Nanobody mutants against the putative monooxygenase YcnE

The surface this nanobody covers on bacterial YcnE combines leucine-bearing helices, neighboring strands and a loop with exposed backbone, with acidic side chains among the nonpolar ones. Every structure and binding outcome here is a prediction, with no experimental measurement behind it.

Target sequence: MLMLMGYIHIDPPDIDAFVRDVQAISLSTKAEEGCLFYGITLDDRPTGRFLVAERWRDEAALTAHLARAETLAFLKTWGDRMKGDLQTYAVMEERPGFD

Starting binder: QLQLVESGGGLVQAGGSLRLSCTASGFTFNMGWFRQGPGKEREFVASIDVALDRTNYADSVKGRFTISRDNAKNTLYLQMNSLKSEDTAVYYCAATTTLYFGPVDSEEDYDYWGKGTRVTVSS

Computed backbone of the complex, before any changes:
């Protein structure tokens, strides 16, 4: 299992357009084979900061996602306008939350 | 583990051209080229994003070198034209484990490195 996590920043005037496009790609992404979790959420509007969290079954699932026409179109529109990074983690074991 | 294997190095006369290749054994995010000349520290040459075709170049190579990649072959290229003796170095392919959306021109940003391919430019 793979996790991607981090913050990205969007110029504040572009936030509403970004949120609209994120909502569209999130719907199709969550339906993809091997997408386990997908979230891109406004964290701080004045700075344009978004929290990103994704979980993918394996590298093949993430590779397929990054090759999809919808993903490439989103990145063509927003790739130069996102500032930040996403760290990738290989998850070796998953356990239930504490209770 | 991701493996990076460079090829295409060799001896070339000044003013000539070479094309370097780097084949990755799996999926990569940001990729780049660095070089280390005789008696020098390793320096950034060029970088390219996986999904955006965004490129960045060191000033010393702008207009002479072109970075590109073929995602179908998991292969990174460096086309080197108008070569100078100052371009003599071991050239290293590098890749990140982090998906960056900005320039990636520091050694500390790269987690995977090839063993290098030697380029020698003679006068």

Residues are numbered sequentially along each chain, not by an antibody scheme. All mutations are in the binder, and each mutant is made from and compared with the parent, the best design so far.

Binder Ala51 only grazes target Leu72 and Leu75. Following A51P, how does predicted binding compare with the parent's?

Result: It is better, and this mutant becomes the parent. Pro51 rests against both leucines and target Leu66, although binder Phe27 leaves target Thr63. The ring probably fills this nonpolar patch more fully.

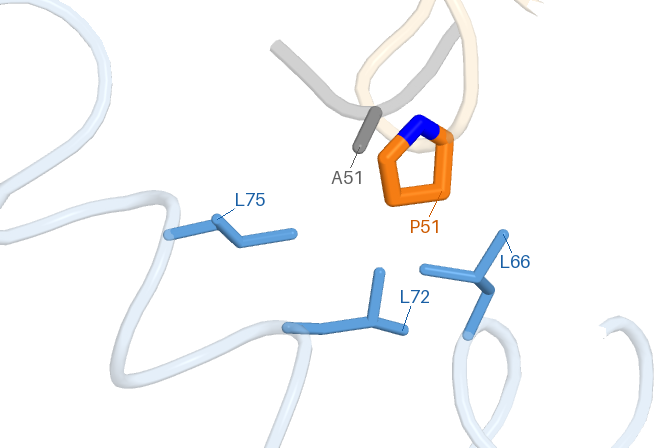
A51P beside target Leu66, Leu72 and Leu75, with the old side chain gray, the new one orange and target residues blue. The close-ups each come from a single predicted structure, whose polar contacts are dashed; a bond that most other predictions lack is treated as absent in the text.

Binder Phe29 touches target Leu4, Thr98 hydrogen-bonds to target Gln87, and Leu99 and Phe101 pair backbones with target Leu86 and Gly84. Is predicted binding lower or higher after F29T/T98H/L99M/F101N?

Result: Far lower. No reliable complex emerges. Losing both aromatic rings may matter, but no single mutation can be blamed.

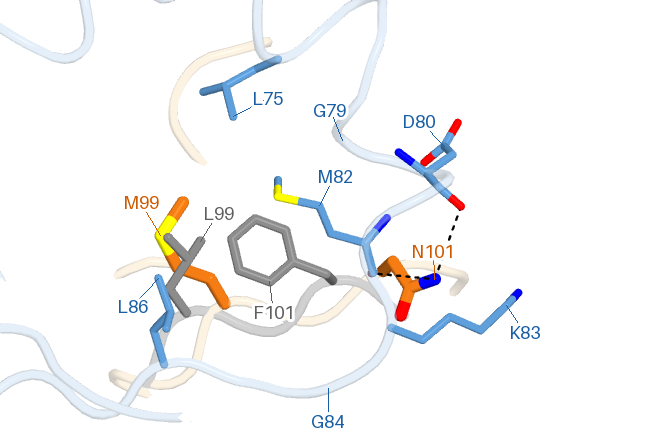
F101N and L99M near target Met82, Gly84 and Leu86.

Binder Asn30 has no steady contact, Thr97 hydrogen-bonds with target Thr88, Thr98 touches target Asp85 and Gln87, and Tyr100 lies against that aspartate. Predicted gain, loss or no change from N30I/T97R/T98N/Y100R?

Result: Gain, and all four mutations carry forward. Arg100 forms a salt bridge with target Asp85, and Asn98 reaches the backbone of target Thr88. Charge pairing is a plausible cause, though it is not isolated.

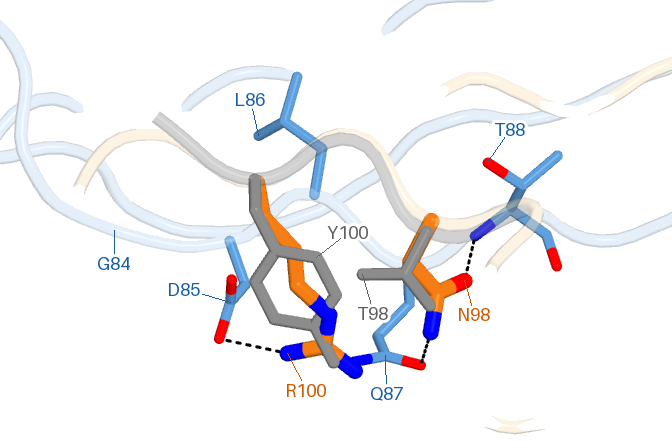
T98N and Y100R near target Asp85, Gln87 and Thr88.

Binder Pro51 sits on the target's helical leucines, Arg97 hydrogen-bonds with target Thr88, and Arg54 and Arg100 pair with target Asp80 and Asp85. Would P51Y/R54G/R97N/R100S be expected to outcompete the parent?

Result: No, it would plausibly lose by a wide margin. Its placement is uncertain, but removing three arginines probably suits this acidic surface poorly.

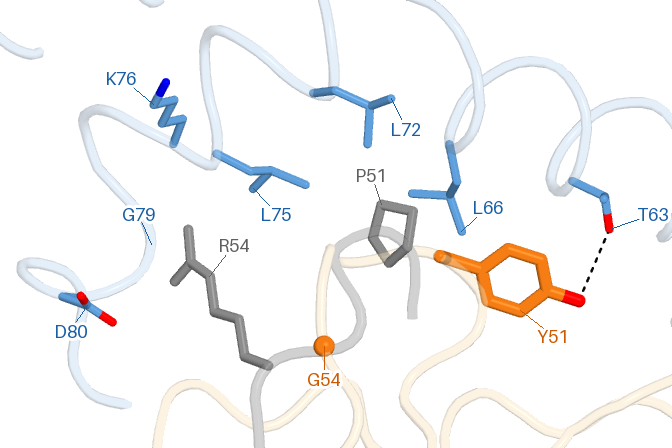
P51Y and R54G near target Leu66, Leu75 and Asp80.

Binder Asn98 hydrogen-bonds to target Gln87 and Thr88, while Phe101 nestles against target Ile8, Met82 and Lys83. Following N98Y/F101T, how does modelled binding compare with the parent's?

Result: It is far worse, with no dependable binding geometry. Threonine may be too small to replace the ring, and tyrosine may crowd the target strand.

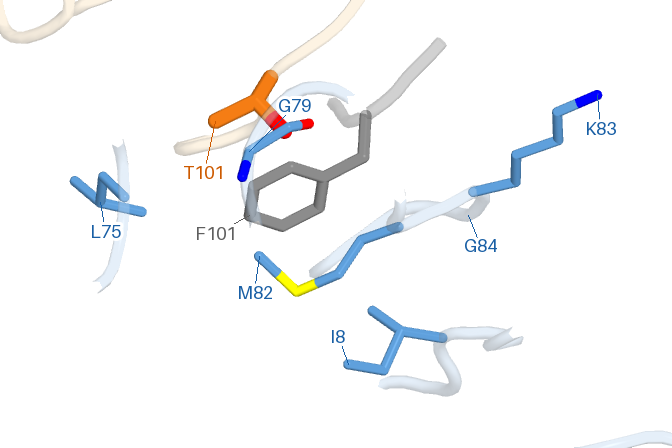
F101T, laid onto the parent's pose, near target Ile8, Met82 and Lys83.

Binder Phe29 contacts target Leu4 and Leu62, and Asn98 hydrogen-bonds to target Gln87 and Thr88. Is computed binding lower or higher after F29W/N98D?

Result: Much lower. Trp29 adds contacts with target Leu66 and Thr88, while Asp98 loses the hydrogen bond to target Gln87. A negative charge near target Asp85, or the larger ring, may outweigh the added contacts.

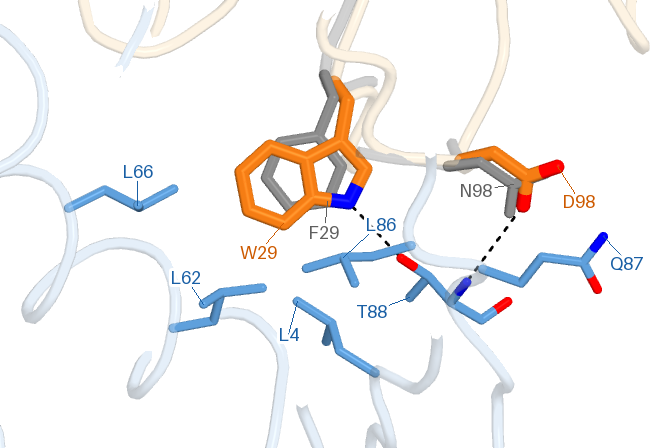
F29W and N98D near target Leu4, Leu62, Gln87 and Thr88.

Binder Asp49 makes no lasting target contact, and Asn98 still bonds to target Gln87 and Thr88. Predicted gain, loss or no change from D49N/N98T?

Result: Gain, giving a new parent. The restored Thr98 keeps a hydrogen bond to target Gln87 and leans on target Asp85, while Asn49 stays off the interface. Binder Phe27, Phe29 and Phe101 gain leucine contacts as Pro51 and Leu52 shed some packing, suggesting a shift in seating.

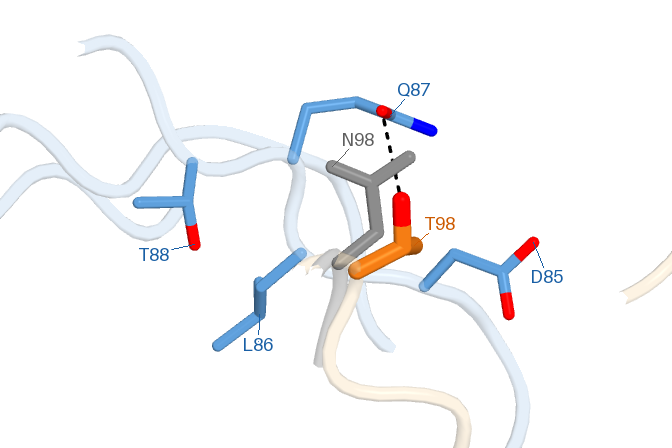
N98T near target Asp85, Gln87 and Thr88.

Binder Thr98 now engages target Asp85 and Gln87. Would T98N alone be expected to outcompete the parent?

Result: No, plausibly it would lose. Asn98 bonds to the backbone of target Thr88 but gives up the target Asp85 contact and Gln87 hydrogen bond. Threonine therefore probably contributes to the preceding gain.

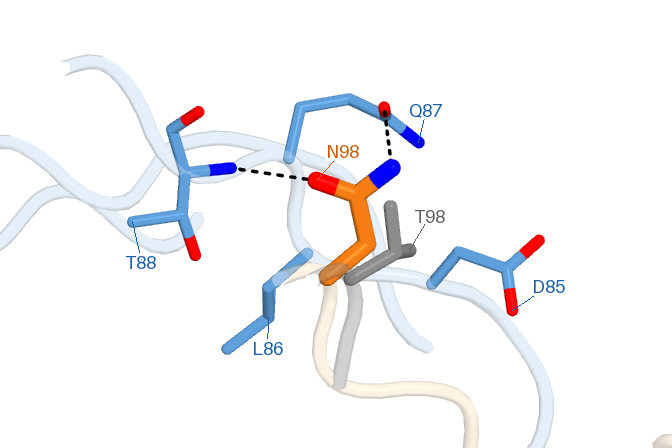
T98N near target Asp85, Gln87 and Thr88.

Binder Leu52 lies against target Leu75. Following L52Y, how does predicted binding compare with the parent's?

Result: It is far worse. Tyr52 loses that contact and merely brushes target Leu72. A long ring with a polar tip apparently fits this spot less well than leucine.

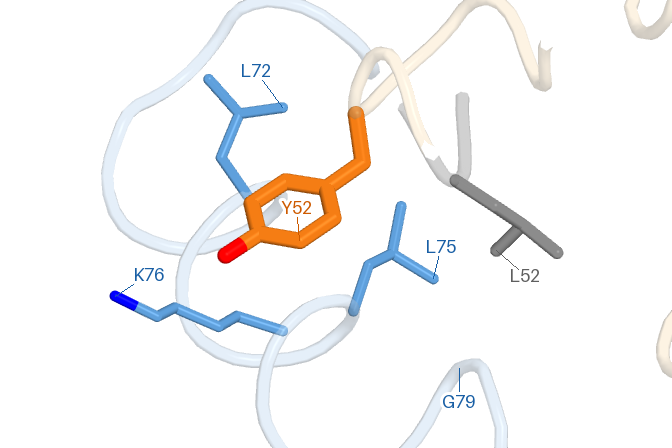
L52Y near target Leu72 and Leu75.

Binder Arg54 pairs with target Asp80, Thr98 meets target Asp85 and Gln87, Leu99 rests on target Leu86, and Glu107 has no stable contact. Is modelled binding lower or higher after R54K/T98N/L99Q/E107P?

Result: Lower. Lys54 preserves the salt bridge, and Gln99 keeps the backbone bond to target Leu86 but loses the packing. T98N is unfavorable alone, so the cost of the others is unclear.

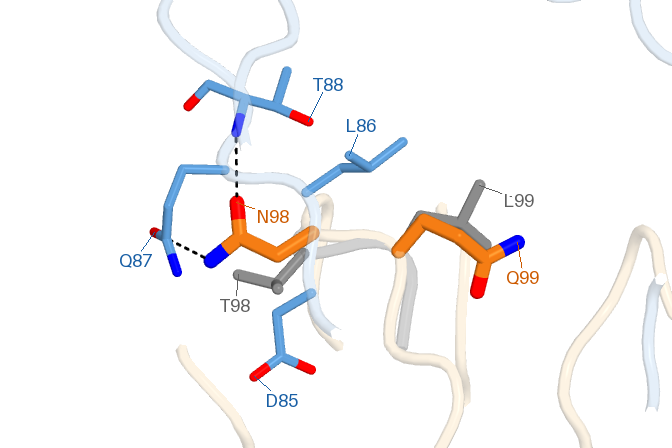
T98N and L99Q near target Leu86 and Gln87.

Binder Pro51 touches target Leu66, and Phe101 sits among target Ile8, Met82 and Leu86. Predicted gain, loss or no change from P51W/F101R?

Result: A large loss, with no trustworthy placement. Arginine would bring charge into a nonpolar cluster, and tryptophan may be too bulky for proline's place.

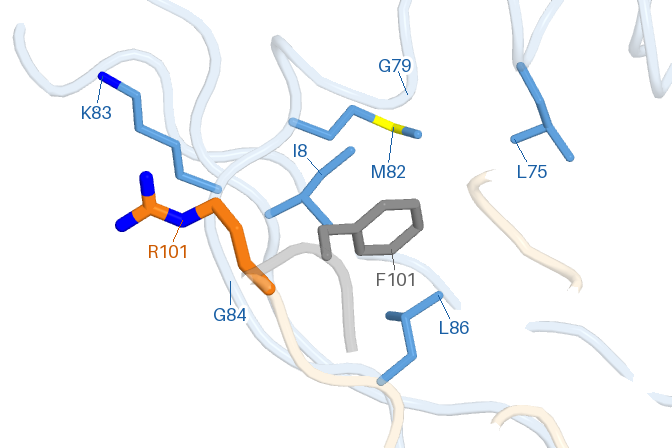
F101R near target Ile8, Met82 and Leu86.

Binder Arg97 and Arg100 form salt bridges with target Glu59 and Asp85, Phe101 occupies the nonpolar cluster, and Gly102 skims target Gly84. Would R97L/R100F/F101L/G102S be expected to outcompete the parent?

Result: No, it would plausibly fall far behind. No convincing complex is modelled. The loss of both charges, the smaller side chain at 101, or their combination could be responsible.

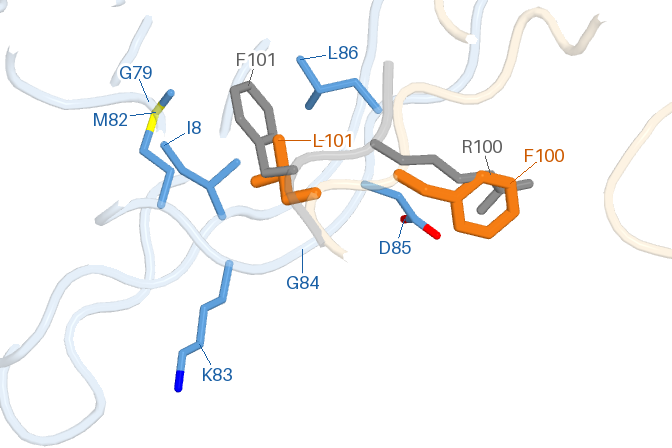
F101L and R100F near target Ile8, Met82 and Asp85.

Binder Phe29 covers target Leu4, Leu62 and Leu66, Leu99 and Phe101 touch target Leu86, and Arg100 pairs with target Asp85. Following F29R/L99F/R100N/F101L, how does computed binding compare with the parent's?

Result: It is far worse, and its contacts cannot be assigned. Placing a charge among leucines while removing a salt bridge is probably costly.

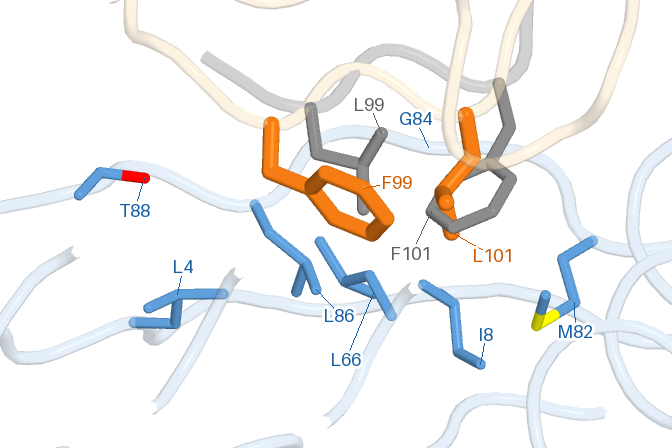
F101L and L99F near target Ile8, Met82 and Leu86.

Binder Phe29 covers those same leucines, while Arg97, Thr98 and Arg100 engage target Glu59, Gln87 and Asp85, respectively. Is predicted binding lower or higher after F29L/R97Q/T98N/R100H?

Result: Neither; it is essentially the same, and the parent stays. Leu29 scarcely reaches target Leu66 and both salt bridges vanish, though His100 hydrogen-bonds to target Asp85 and Gln97 retains the backbone bond with target Thr88. The contacts do not explain this tolerance.

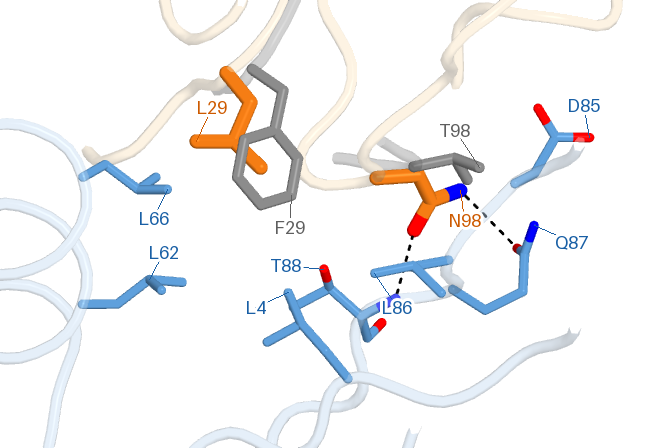
T98N and F29L near target Leu62, Leu66 and Gln87.

Binder Pro51 rests on target Leu66. Predicted gain, loss or no change from P51M?

Result: A large loss. Met51 reaches target Leu66 and Leu75, but binder Phe29 and Leu52 lose their respective holds on those leucines. The longer side chain seems to displace its neighbors.

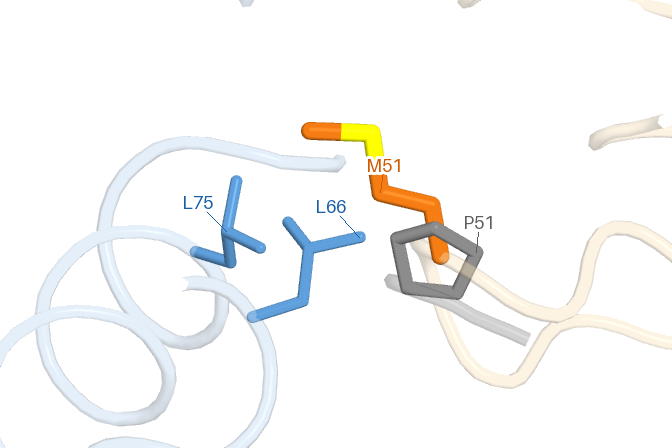
P51M near target Leu66 and Leu75.

Binder Pro51 contacts target Leu66, Thr98 bonds to target Gln87, and Leu99 and Phe101 both meet target Leu86. Would P51F/T98L/L99M/F101N be expected to outcompete the parent?

Result: No, it would plausibly lose heavily. As with the other mutants replacing Phe101, no reliable pose appears, which implicates that ring without isolating it.

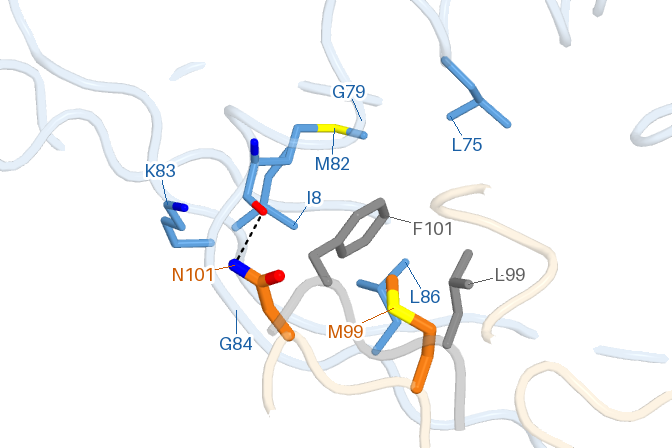
F101N and L99M near target Ile8, Met82 and Leu86.

Binder Phe29 spans target Leu4, Leu62 and Leu66. Following F29V, how does modelled binding compare with the parent's?

Result: It is far worse. Val29 leaves the leucines and only grazes target Thr88. Valine may be too short, although leucine also loses packing here in a tolerated combination, so lost contact is an incomplete explanation.

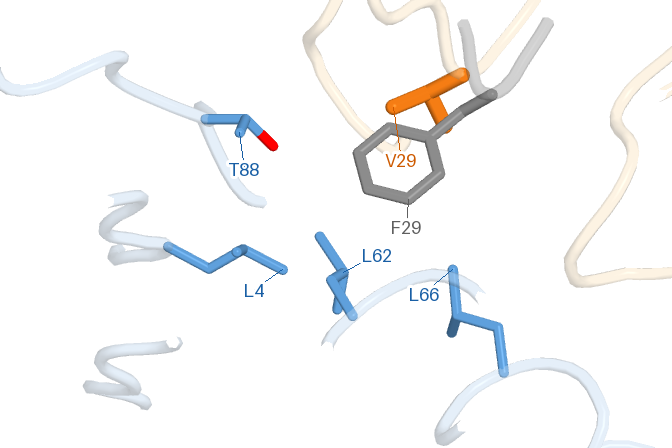
F29V near target Leu4, Leu62, Leu66 and Thr88.

Binder Thr98 touches target Asp85 and hydrogen-bonds to target Gln87. Is predicted binding lower or higher after T98H?

Result: Much lower. His98 still bonds to target Gln87 but loses target Asp85, suggesting that threonine's compact shape matters beyond its hydrogen bond.

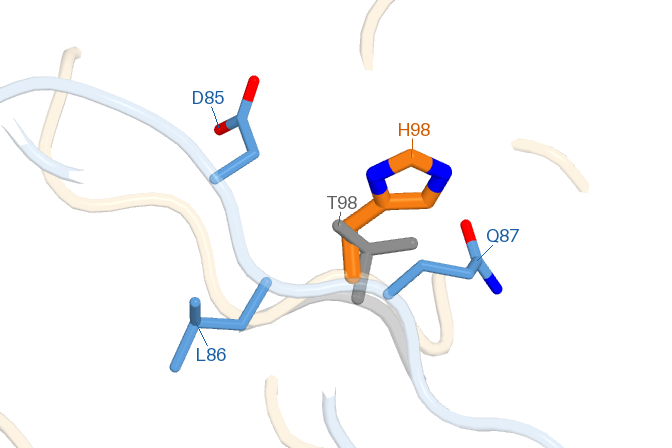
T98H near target Asp85, Leu86 and Gln87.

The best design overall carries N30I/D49N/A51P/T97R/Y100R. It has a confidently modelled interface and is predicted to bind far better than the start.

Final binder: QLQLVESGGGLVQAGGSLRLSCTASGFTFIMGWFRQGPGKEREFVASINVPLDRTNYADSVKGRFTISRDNAKNTLYLQMNSLKSEDTAVYYCAATRTLRFGPVDSEEDYDYWGKGTRVTVSS

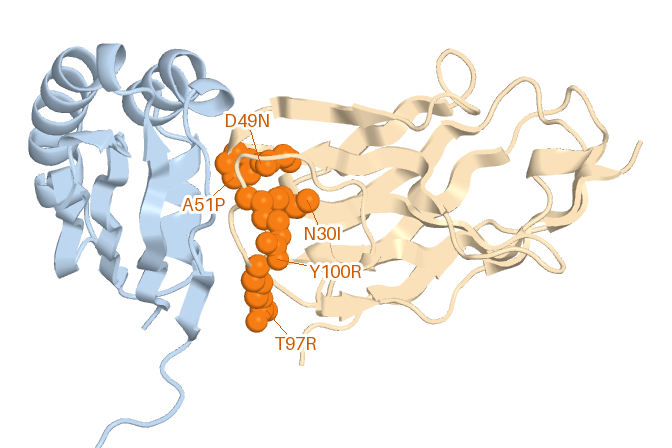
The final complex, with the target pale blue, the binder pale orange and side chains that differ from the start as orange spheres.

The predictions favor a binder that covers the target's nonpolar patches with closely fitted side chains. Binder Phe27, Phe29, Pro51 and Leu52 take the helical leucines, and Phe101 takes target Ile8, Met82 and Leu86. Binder Leu99 and Phe101 also pair backbones with the target loop, next to a small, polar Thr98. Arginines at binder positions 54, 97 and 100 complement target Asp80, Glu59 and Asp85, although the latter two salt bridges appear dispensable in one combination.

The predictions disfavor methionine at binder position 51, tyrosine at 52, valine at 29, and histidine or, less strongly, asparagine at 98. They also argue against replacing Phe101, though that evidence comes only from combined mutations. On this surface they favor side chains that fit alongside their neighbors over ones that simply touch more of the target.